# Tuning a nanobody against 5-formyltetrahydrofolate cyclo-ligase

The target is 5-formyltetrahydrofolate cyclo-ligase from *Rhodoluna*.

Target sequence: MVHDGKISAMDELGVAGQKQLLRAALKAKRLAREYNPEEASNLNIHLAELCLANGVSRIACYLAFGTEPDTELFIDWALDNHIEVLLPVSSRDGTLDWVAFDGTTQEGIFGFPEASGVTVEPNNLDLVVVPALAVDQFGMRLGKGKGFYDRALPKFNPLPPVVAVIFDEELLDSIPSESHDHPIDAAITPSGIKHFTQRLK

Starting nanobody, numbered sequentially along the chain: QVQLVESGGGLVQPGGSLRLSCAASGFNFKDSDLIWVRQAPGKGPEWIAYIFFDPIGTRDDSTKGRFTISRDNAKNTLYLQMTSLKPEDTALYYCARVVLVKEFKLYRGPGTQVTVSS

A model of the two together, with the target as the first chain:
Amino acid sequence: MVHDGKISAMDELGVAGQKQLLRAALKAKRLAREYNPEEASNLNIHLAELCLANGVSRIACYLAFGTEPDTELFIDWALDNHIEVLLPVSSRDGTLDWVAFDGTTQEGIFGFPEASGVTVEPNNLDLVVVPALAVDQFGMRLGKGKGFYDRALPKFNPLPPVVAVIFDEELLDSIPSESHDHPIDAAITPSGIKHFTQRLK
Amino acid sequence: QVQLVESGGGLVQPGGSLRLSCAASGFNFKDSDLIWVRQAPGKGPEWIAYIFFDPIGTRDDSTKGRFTISRDNAKNTLYLQMTSLKPEDTALYYCARVVLVKEFKLYRGPGTQVTVSS
Repeated sequence: MVHDGKISAMDELGVAGQKQLLRAALKAKRLAREYNPEEASNLNIHLAELCLANGVSRIACYLAFGTEPDTELFIDWALDNHIEVLLPVSSRDGTLDWVAFDGTTQEGIFGFPEASGVTVEPNNLDLVVVPALAVDQFGMRLGKGKGFYDRALPKFNPLPPVVAVIFDEELLDSIPSESHDHPIDAAITPSGIKHFTQRLK
Repeated sequence: QVQLVESGGGLVQPGGSLRLSCAASGFNFKDSDLIWVRQAPGKGPEWIAYIFFDPIGTRDDSTKGRFTISRDNAKNTLYLQMTSLKPEDTALYYCARVVLVKEFKLYRGPGTQVTVSS
């Protein structure tokens, strides 16, 4: 009884099973979080500083949904500073289109708010801001498991620097991995910026 | 030494109820996050419910409100109250301590079998 209750289950699950449970744990912890406007403000400050330091003028970003860290202040700041912001919208065929965000939303075909704007090609971007559930110390990103950004990133040409926005506790020592993808370039948390490559100042 | 021991499983008819228990020792139970997971034959693990160090719990939609997680910190015990059981709920159910400070670690018990059958 005693010895049987102390075993790491990690190896028994394989990498895919480990990721599945890690996503479940991270999503559940987010559901219990209370909104903190200081965190949203700090995320904006760090993202804005990154944009200014790197001279960015055209970016891809996302509208935070549900429990995601709030990106609204940053998007508003970017528009006010004449940065073109591309936001994803769902297509009927299950792929993502990109619109140059005009600062307003409209009801999408599924009844959820979606960004308004002109559909554009997502090329010649200075920066891509992506969602994540966690990032590790090597720059490996754990997404929600739907693969949207894993499929979208290779289509940007050239691939700009990629940053993920997470909460402070979601910067982990390591994330389960079977193969080595390229690291993202930085993670943004309310406490600051963690750089993984030299592509951003 | 971390120890988790599940009990309360067994054979139950469709529509029945079971209360699973998970007795814990070897760690600071009241400050730990805990999870119930099930694994049916031939399928991957499926988390059922997650409870934080507070007595607040959450659950996945797959149970459609039929399962409730709770904890008793005085007894170092985690519970899963299952109602309206269906044959597709047949699985090995185990509890696990989730450690997610800097590194994701999962410490599970051996599990208790739940079989829902006529």

All structures and binding outcomes here are computed predictions, not measurements.

## Thr58 to Phe and Phe104 to Tyr

With the starting nanobody as the template, changing Thr58 to Phe and Phe104 to Tyr lowers predicted affinity. Thr58, in CDR2, has no consistent partner, while Phe104, in CDR3, rests against the target's Met10, Leu21 and Leu22. The candidate cannot be placed reliably. A hydroxyl may be unwelcome on that greasy patch, or the new ring at 58 may be too bulky.

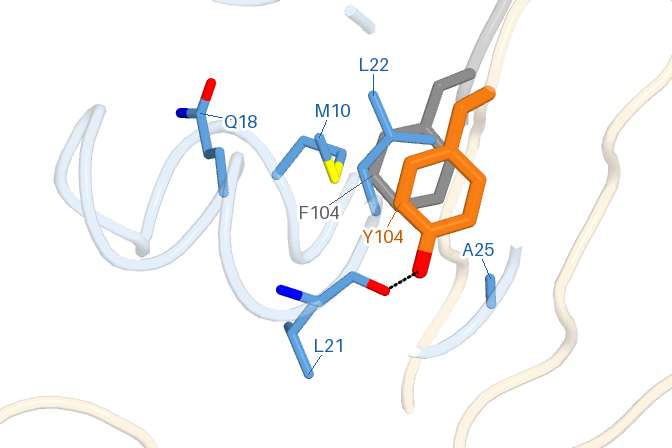
Phe104 to Tyr near target Met10, Leu21 and Leu22, with the old side chain gray, the new one orange and target residues blue. The close-ups each come from a single predicted structure, whose polar contacts are dashed; the text follows the consensus of the predictions, so the two can differ.

## Glu103 to Lys

Changing Glu103 to Lys in CDR3 leaves predicted binding essentially unchanged. The glutamate lies against the target's Asp173, two negative charges close together. Lysine keeps the contact and removes that pairing without evident benefit, perhaps because water already screens the repulsion. The template keeps Glu103.

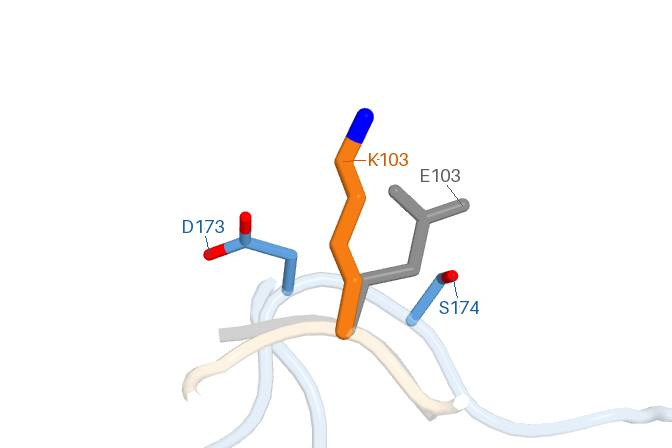
Glu103 to Lys beside target Asp173 and Ser174.

## Tyr50 to Asp and Phe104 to Thr

The candidate with Tyr50 to Asp and Phe104 to Thr is predicted to bind more weakly. Tyr50, in CDR2, covers the target's Ala25 and Ala28, and Phe104 covers the methionine and leucine patch. With both rings gone, no convincing complex emerges. Small polar side chains probably cover these nonpolar surfaces poorly, though the two effects cannot be separated.

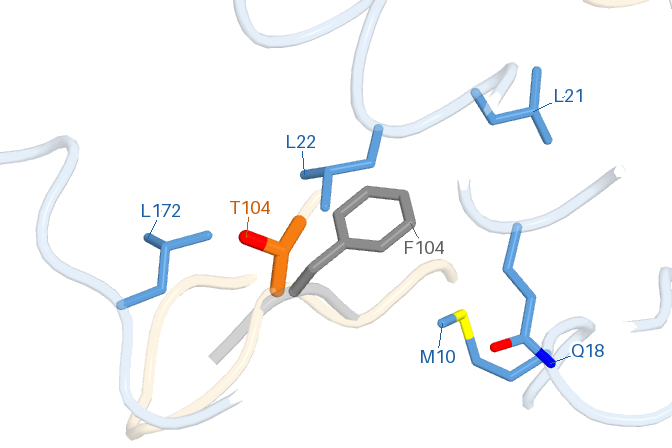
Phe104 to Thr, overlaid on the template's pose, near target Met10, Leu21 and Leu22.

## Tyr50 to Phe and Thr58 to Met

Predicted affinity stays about level with Tyr50 to Phe and Thr58 to Met. Phe50 holds the target's Ala28 but loses Ala25, while Met58 reaches Ala28 and Leu31. The tyrosine hydroxyl looks dispensable, unless the methionine compensates for it. Neither change is kept.

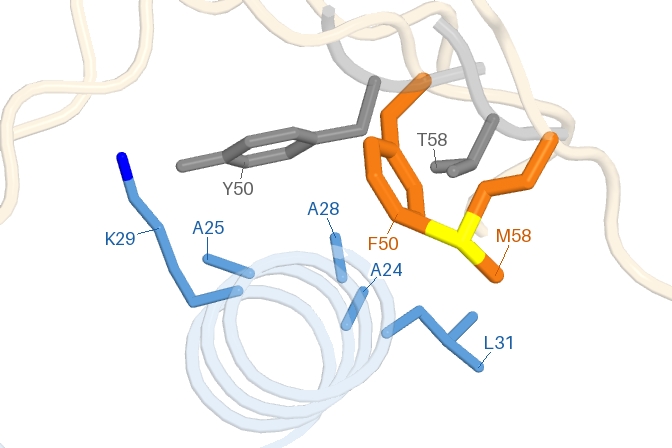
Tyr50 to Phe and Thr58 to Met, with target Ala25, Ala28 and Leu31.

## Tyr50 to Phe and Leu100 to Asp

Pairing Tyr50 to Phe with Leu100 to Asp is disfavored by the calculation. In the template, Leu100 of CDR3 nestles among the target's Leu26, Lys29 and Leu172; the candidate has no dependable placement. Since Phe50 is tolerated alongside Met58, suspicion falls on the aspartate. Burying a carboxylate between leucines is costly, even with a lysine nearby.

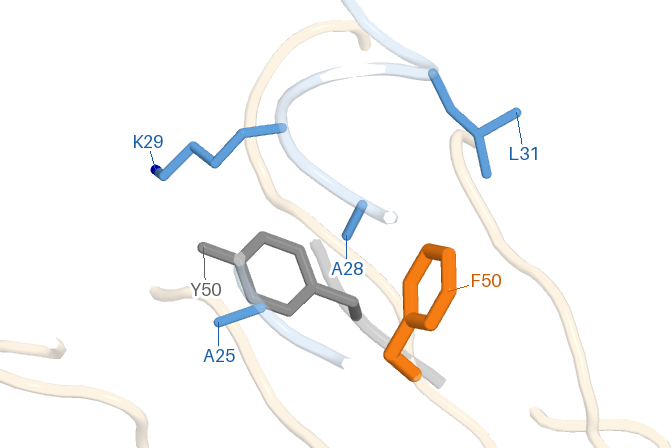
Tyr50 to Phe near target Ala25, Ala28 and Lys29.

## Lys102 to Asn and Glu103 to Thr

Together, Lys102 to Asn and Glu103 to Thr make little difference to predicted binding. Asn102 loses the lysine's packing against target Asp173 but preserves the main-chain hydrogen bond to it. Thr103 still touches Asp173, without the like charge, and the binder's Leu106 picks up target Ala9. This stretch may rely more on its backbone than on its side chains. The template stands.

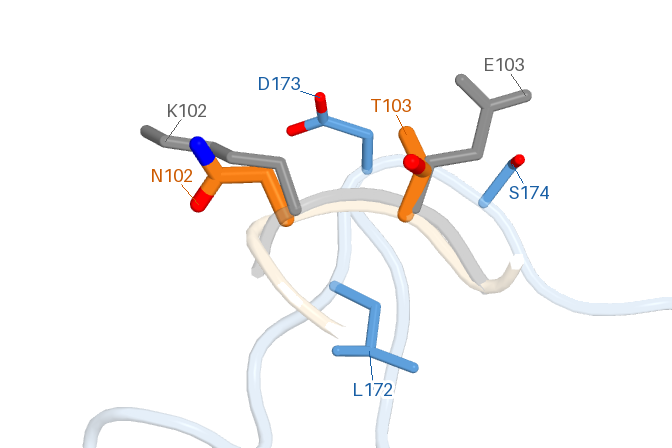
Lys102 to Asn and Glu103 to Thr beside target Leu172, Asp173 and Ser174.

## Leu100 to Tyr and Lys102 to Arg

Predicted binding is reduced by Leu100 to Tyr with Lys102 to Arg. The modelled complex is too uncertain to read new contacts from. Arginine preserves the charge beside target Asp173, so my guess is that tyrosine fits badly between the target's Leu26 and Leu172, but neither change is tested alone.

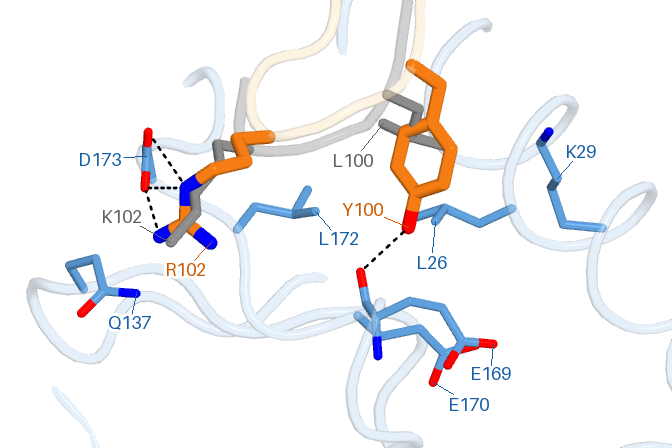
Leu100 to Tyr and Lys102 to Arg, with target Leu26, Lys29, Leu172 and Asp173.

## Tyr50 to Leu and Tyr107 to Gly

With Tyr50 to Leu and Tyr107 to Gly, predicted affinity is lower. Tyr50 lies over the target's two alanines, whereas Tyr107, in CDR3, only grazes target Ile7. The candidate finds no well-defined binding mode. Leucine may cover the alanines less well, or glycine may leave CDR3 too flexible.

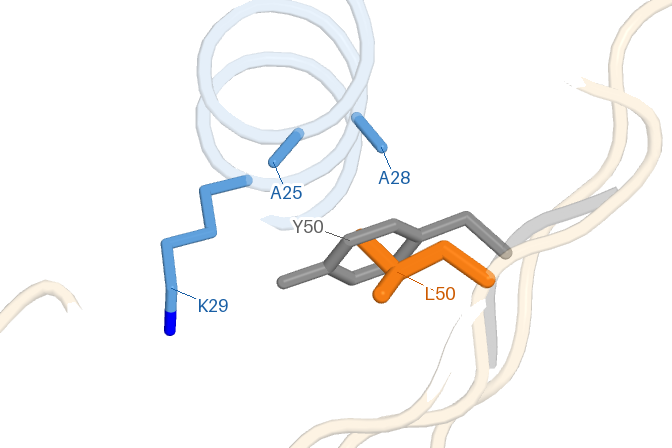
Tyr50 to Leu near target Ala25, Ala28 and Lys29.

## Tyr50 to Leu and Val98 to Ile

Combining Tyr50 to Leu with Val98 to Ile gives roughly unchanged predicted binding, and neither is retained. Leu50 keeps target Ala28 and gives up Ala25, while Ile98 in CDR3 settles against Ala25, which valine scarcely reaches. This points toward Gly107 as the previous candidate's trouble, although Ile98 may be making up for the leucine here.

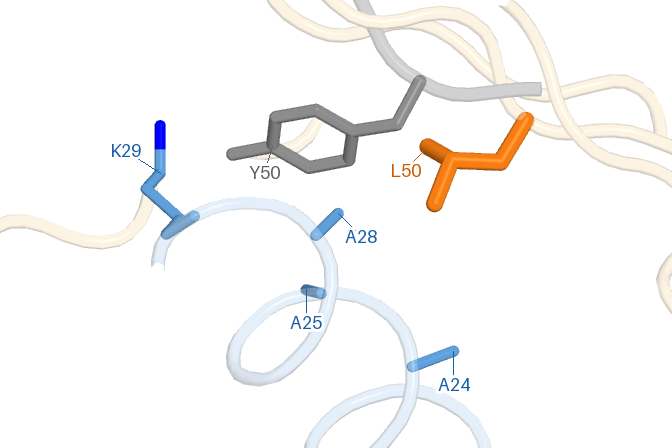
Tyr50 to Leu, with target Ala24, Ala25, Ala28 and Lys29.

## Lys102 to Leu and Tyr107 to Met

The calculation disfavors Lys102 to Leu with Tyr107 to Met. The lysine adjoins target Asp173 and the tyrosine brushes target Ile7, but their replacements cannot be located with confidence. Leucine may suit an acidic neighbor poorly. Alternatively, since both candidates lacking Tyr107 lose ground, that ring may help support the loop.

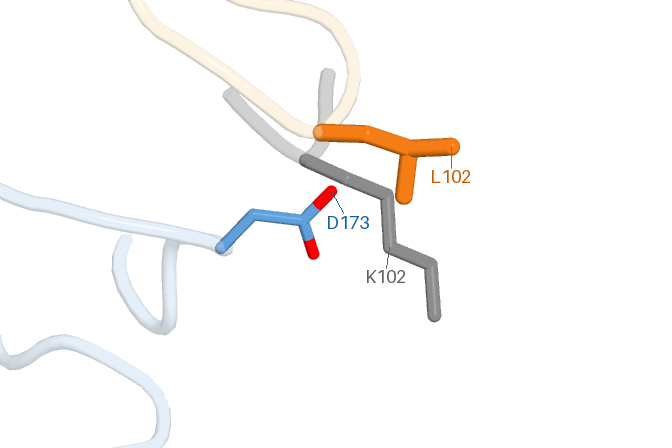
Lys102 to Leu beside target Asp173.

## Lys105 to Glu and Leu106 to Val

Predicted binding is improved by Lys105 to Glu and Leu106 to Val, and this candidate becomes the template. Position 105 stays peripheral. Leu106 only skims the target, whereas Val106 fits against its Ala9, Met10, Leu13 and Leu21 and forms a main-chain hydrogen bond with Ala9.

Elsewhere in CDR3, Lys102 gains a hydrogen bond to the backbone of target Leu171, and Phe104 adds target Gln18. Valine is shorter and favors an extended backbone, which may let the loop seat more closely, though Glu105 could contribute too.

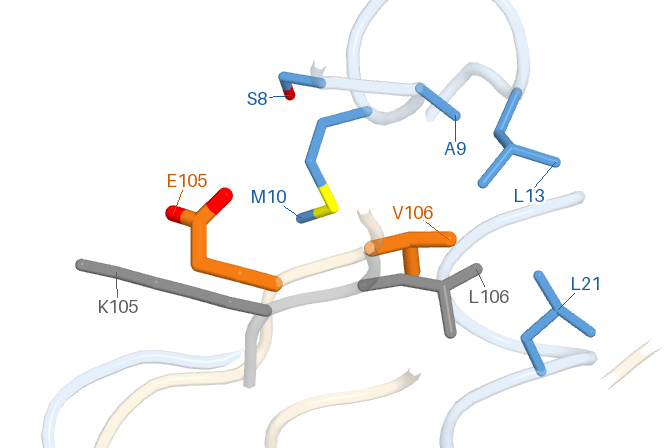
Leu106 to Val and Lys105 to Glu, with target Ser8, Ala9, Met10, Leu13 and Leu21.

## Phe52 to Val and Val101 to Thr

The candidate carrying Phe52 to Val and Val101 to Thr is predicted to bind more tightly, and both changes carry forward. The contacts do not readily explain why. Phe52, in CDR2, lies across the target's Ala28, Lys29 and Ala32, while Val52 has no consistent partner here. Position 101 in CDR3 remains marginal, near target Leu172. The binder's Leu100 gains target Ala25, and its Glu103 stops leaning on target Asp173.

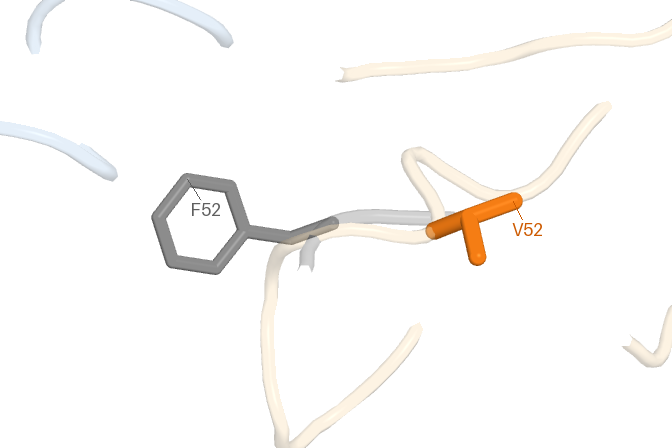
Phe52 to Val, with the old binder overlaid on the new pose and no target residue close enough to draw.

## Gly57 to Ile

Predicted affinity is higher with Gly57 to Ile, which joins the template. Glycine makes no stable contact, and isoleucine itself only brushes target Leu31. Its CDR2 neighbors do more: Phe53 now meets target Ala32, and Ile56 meets both Leu31 and Ala32. Replacing a flexible glycine with a branched residue plausibly holds the loop in a shape that suits this helix.

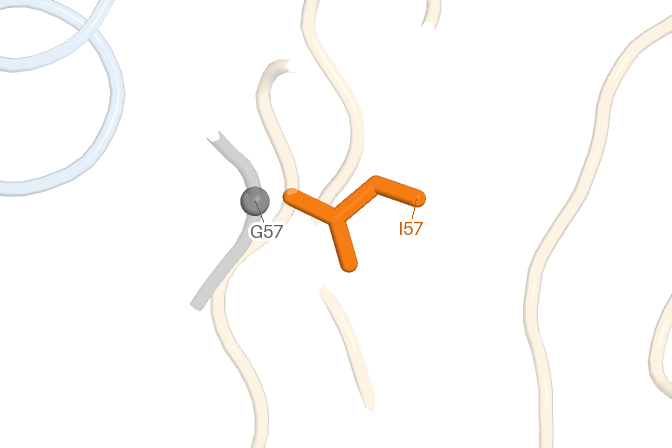
Gly57 to Ile, with the old binder overlaid on the new pose and no target residue within drawing range.

## Asp33 to Glu

Lengthening Asp33 to Glu in CDR1 reduces predicted binding. Either acid forms a salt bridge with target Lys29, but with glutamate the binder's Phe53 loses target Ala32. The extra methylene may preserve the charge pair at the expense of nearby packing, so Asp33 stays.

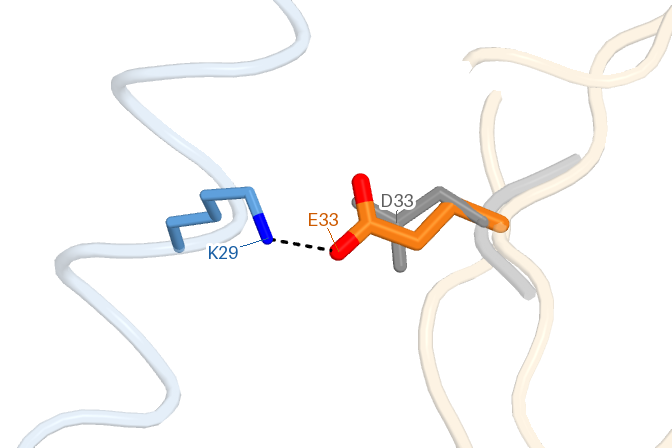
Asp33 to Glu beside target Lys29.

## Thr58 to Asp

The change of Thr58 to Asp is disfavored by the calculation. In the current template, Thr58 sits against target Ala28. Aspartate gives this up for glancing contacts with the target's Ala24 and Lys27, forming no salt bridge. It probably brings the cost of a charge at the interface with little in return.

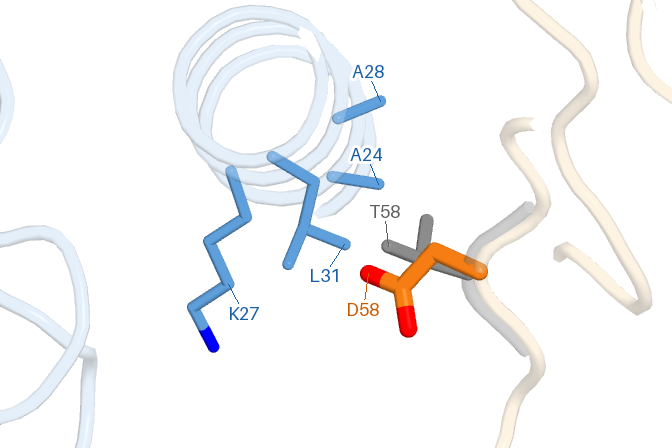
Thr58 to Asp near target Ala24, Lys27 and Ala28.

## Ile56 to Met and Phe104 to His

Predicted affinity is far lower with Ile56 to Met and Phe104 to His. Both original residues cover largely nonpolar surfaces: Ile56 the target's Leu31 and Ala32, and Phe104 its Met10, Gln18, Leu21 and Leu22. The candidate yields no trustworthy arrangement. A polar imidazole being unwelcome would fit the tyrosine and threonine results at 104, but all three come with a second change.

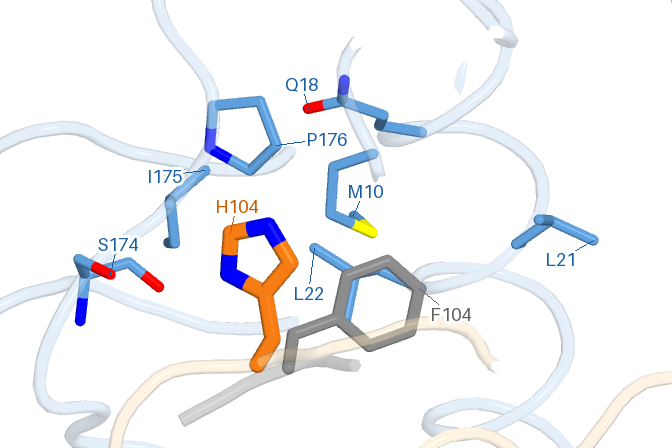
Phe104 to His among target Met10, Gln18, Leu21 and Leu22.

## Ile56 to Val

Trimming Ile56 to Val leaves predicted binding about the same. Valine still reaches the target's Leu31 and Ala32, although the binder's framework Trp47 loses target Gln20. A smaller branched hydrophobe appears sufficient, and the template keeps isoleucine.

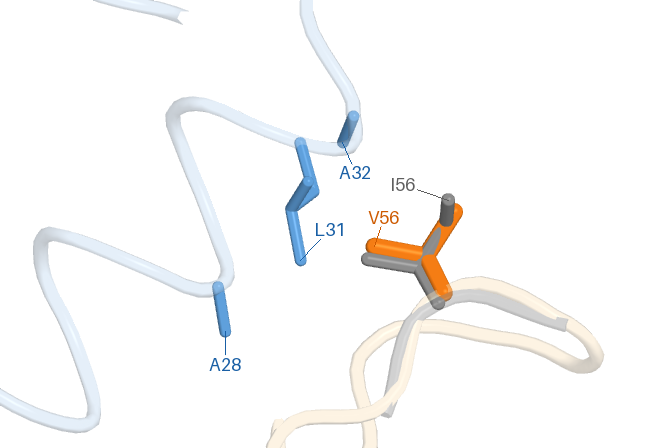
Ile56 to Val near target Ala28, Leu31 and Ala32.

## The combined changes

The best design carries Phe52 to Val, Gly57 to Ile, Val101 to Thr, Lys105 to Glu and Leu106 to Val. Its predicted binding is much improved over the start, and its interface is modelled with confidence.

Final sequence: QVQLVESGGGLVQPGGSLRLSCAASGFNFKDSDLIWVRQAPGKGPEWIAYIVFDPIITRDDSTKGRFTISRDNAKNTLYLQMTSLKPEDTALYYCARVVLTKEFEVYRGPGTQVTVSS

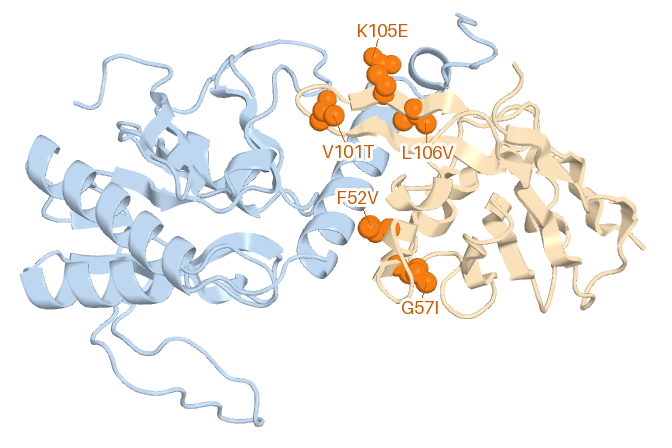
The whole final complex, with the target pale blue, the binder pale orange and the changed side chains as orange spheres.

The predictions favor a binder that covers the target's nonpolar helical surfaces with well-fitted hydrophobic side chains. In CDR3, that means Leu100 against the target's Leu22, Leu26 and Leu172, Phe104 against its Met10, Leu21 and Leu22, and a compact Val106 beside its Ala9 and Leu13. In CDR2, they favor isoleucine over glycine at 57, with a branched hydrophobe at 56 and uncharged residues at 50, 52 and 58, all three of which touch target Ala28 in the final design.

Polar contacts border this surface. The binder's Asp33 and Arg108 form salt bridges with target Lys29 and Glu12, and the shorter acid is preferred at 33. Main-chain hydrogen bonds join binder positions 102, 106 and 108 to target Asp173, Ala9 and Ile7, respectively, while position 103 tolerates varied polar side chains.

The calculations argue against aspartate at 58. Less certainly, because these changes come in pairs, they also discourage aspartate at 50 or 100, a bulky ring at 100, added polarity at 104 and the loss of Tyr107.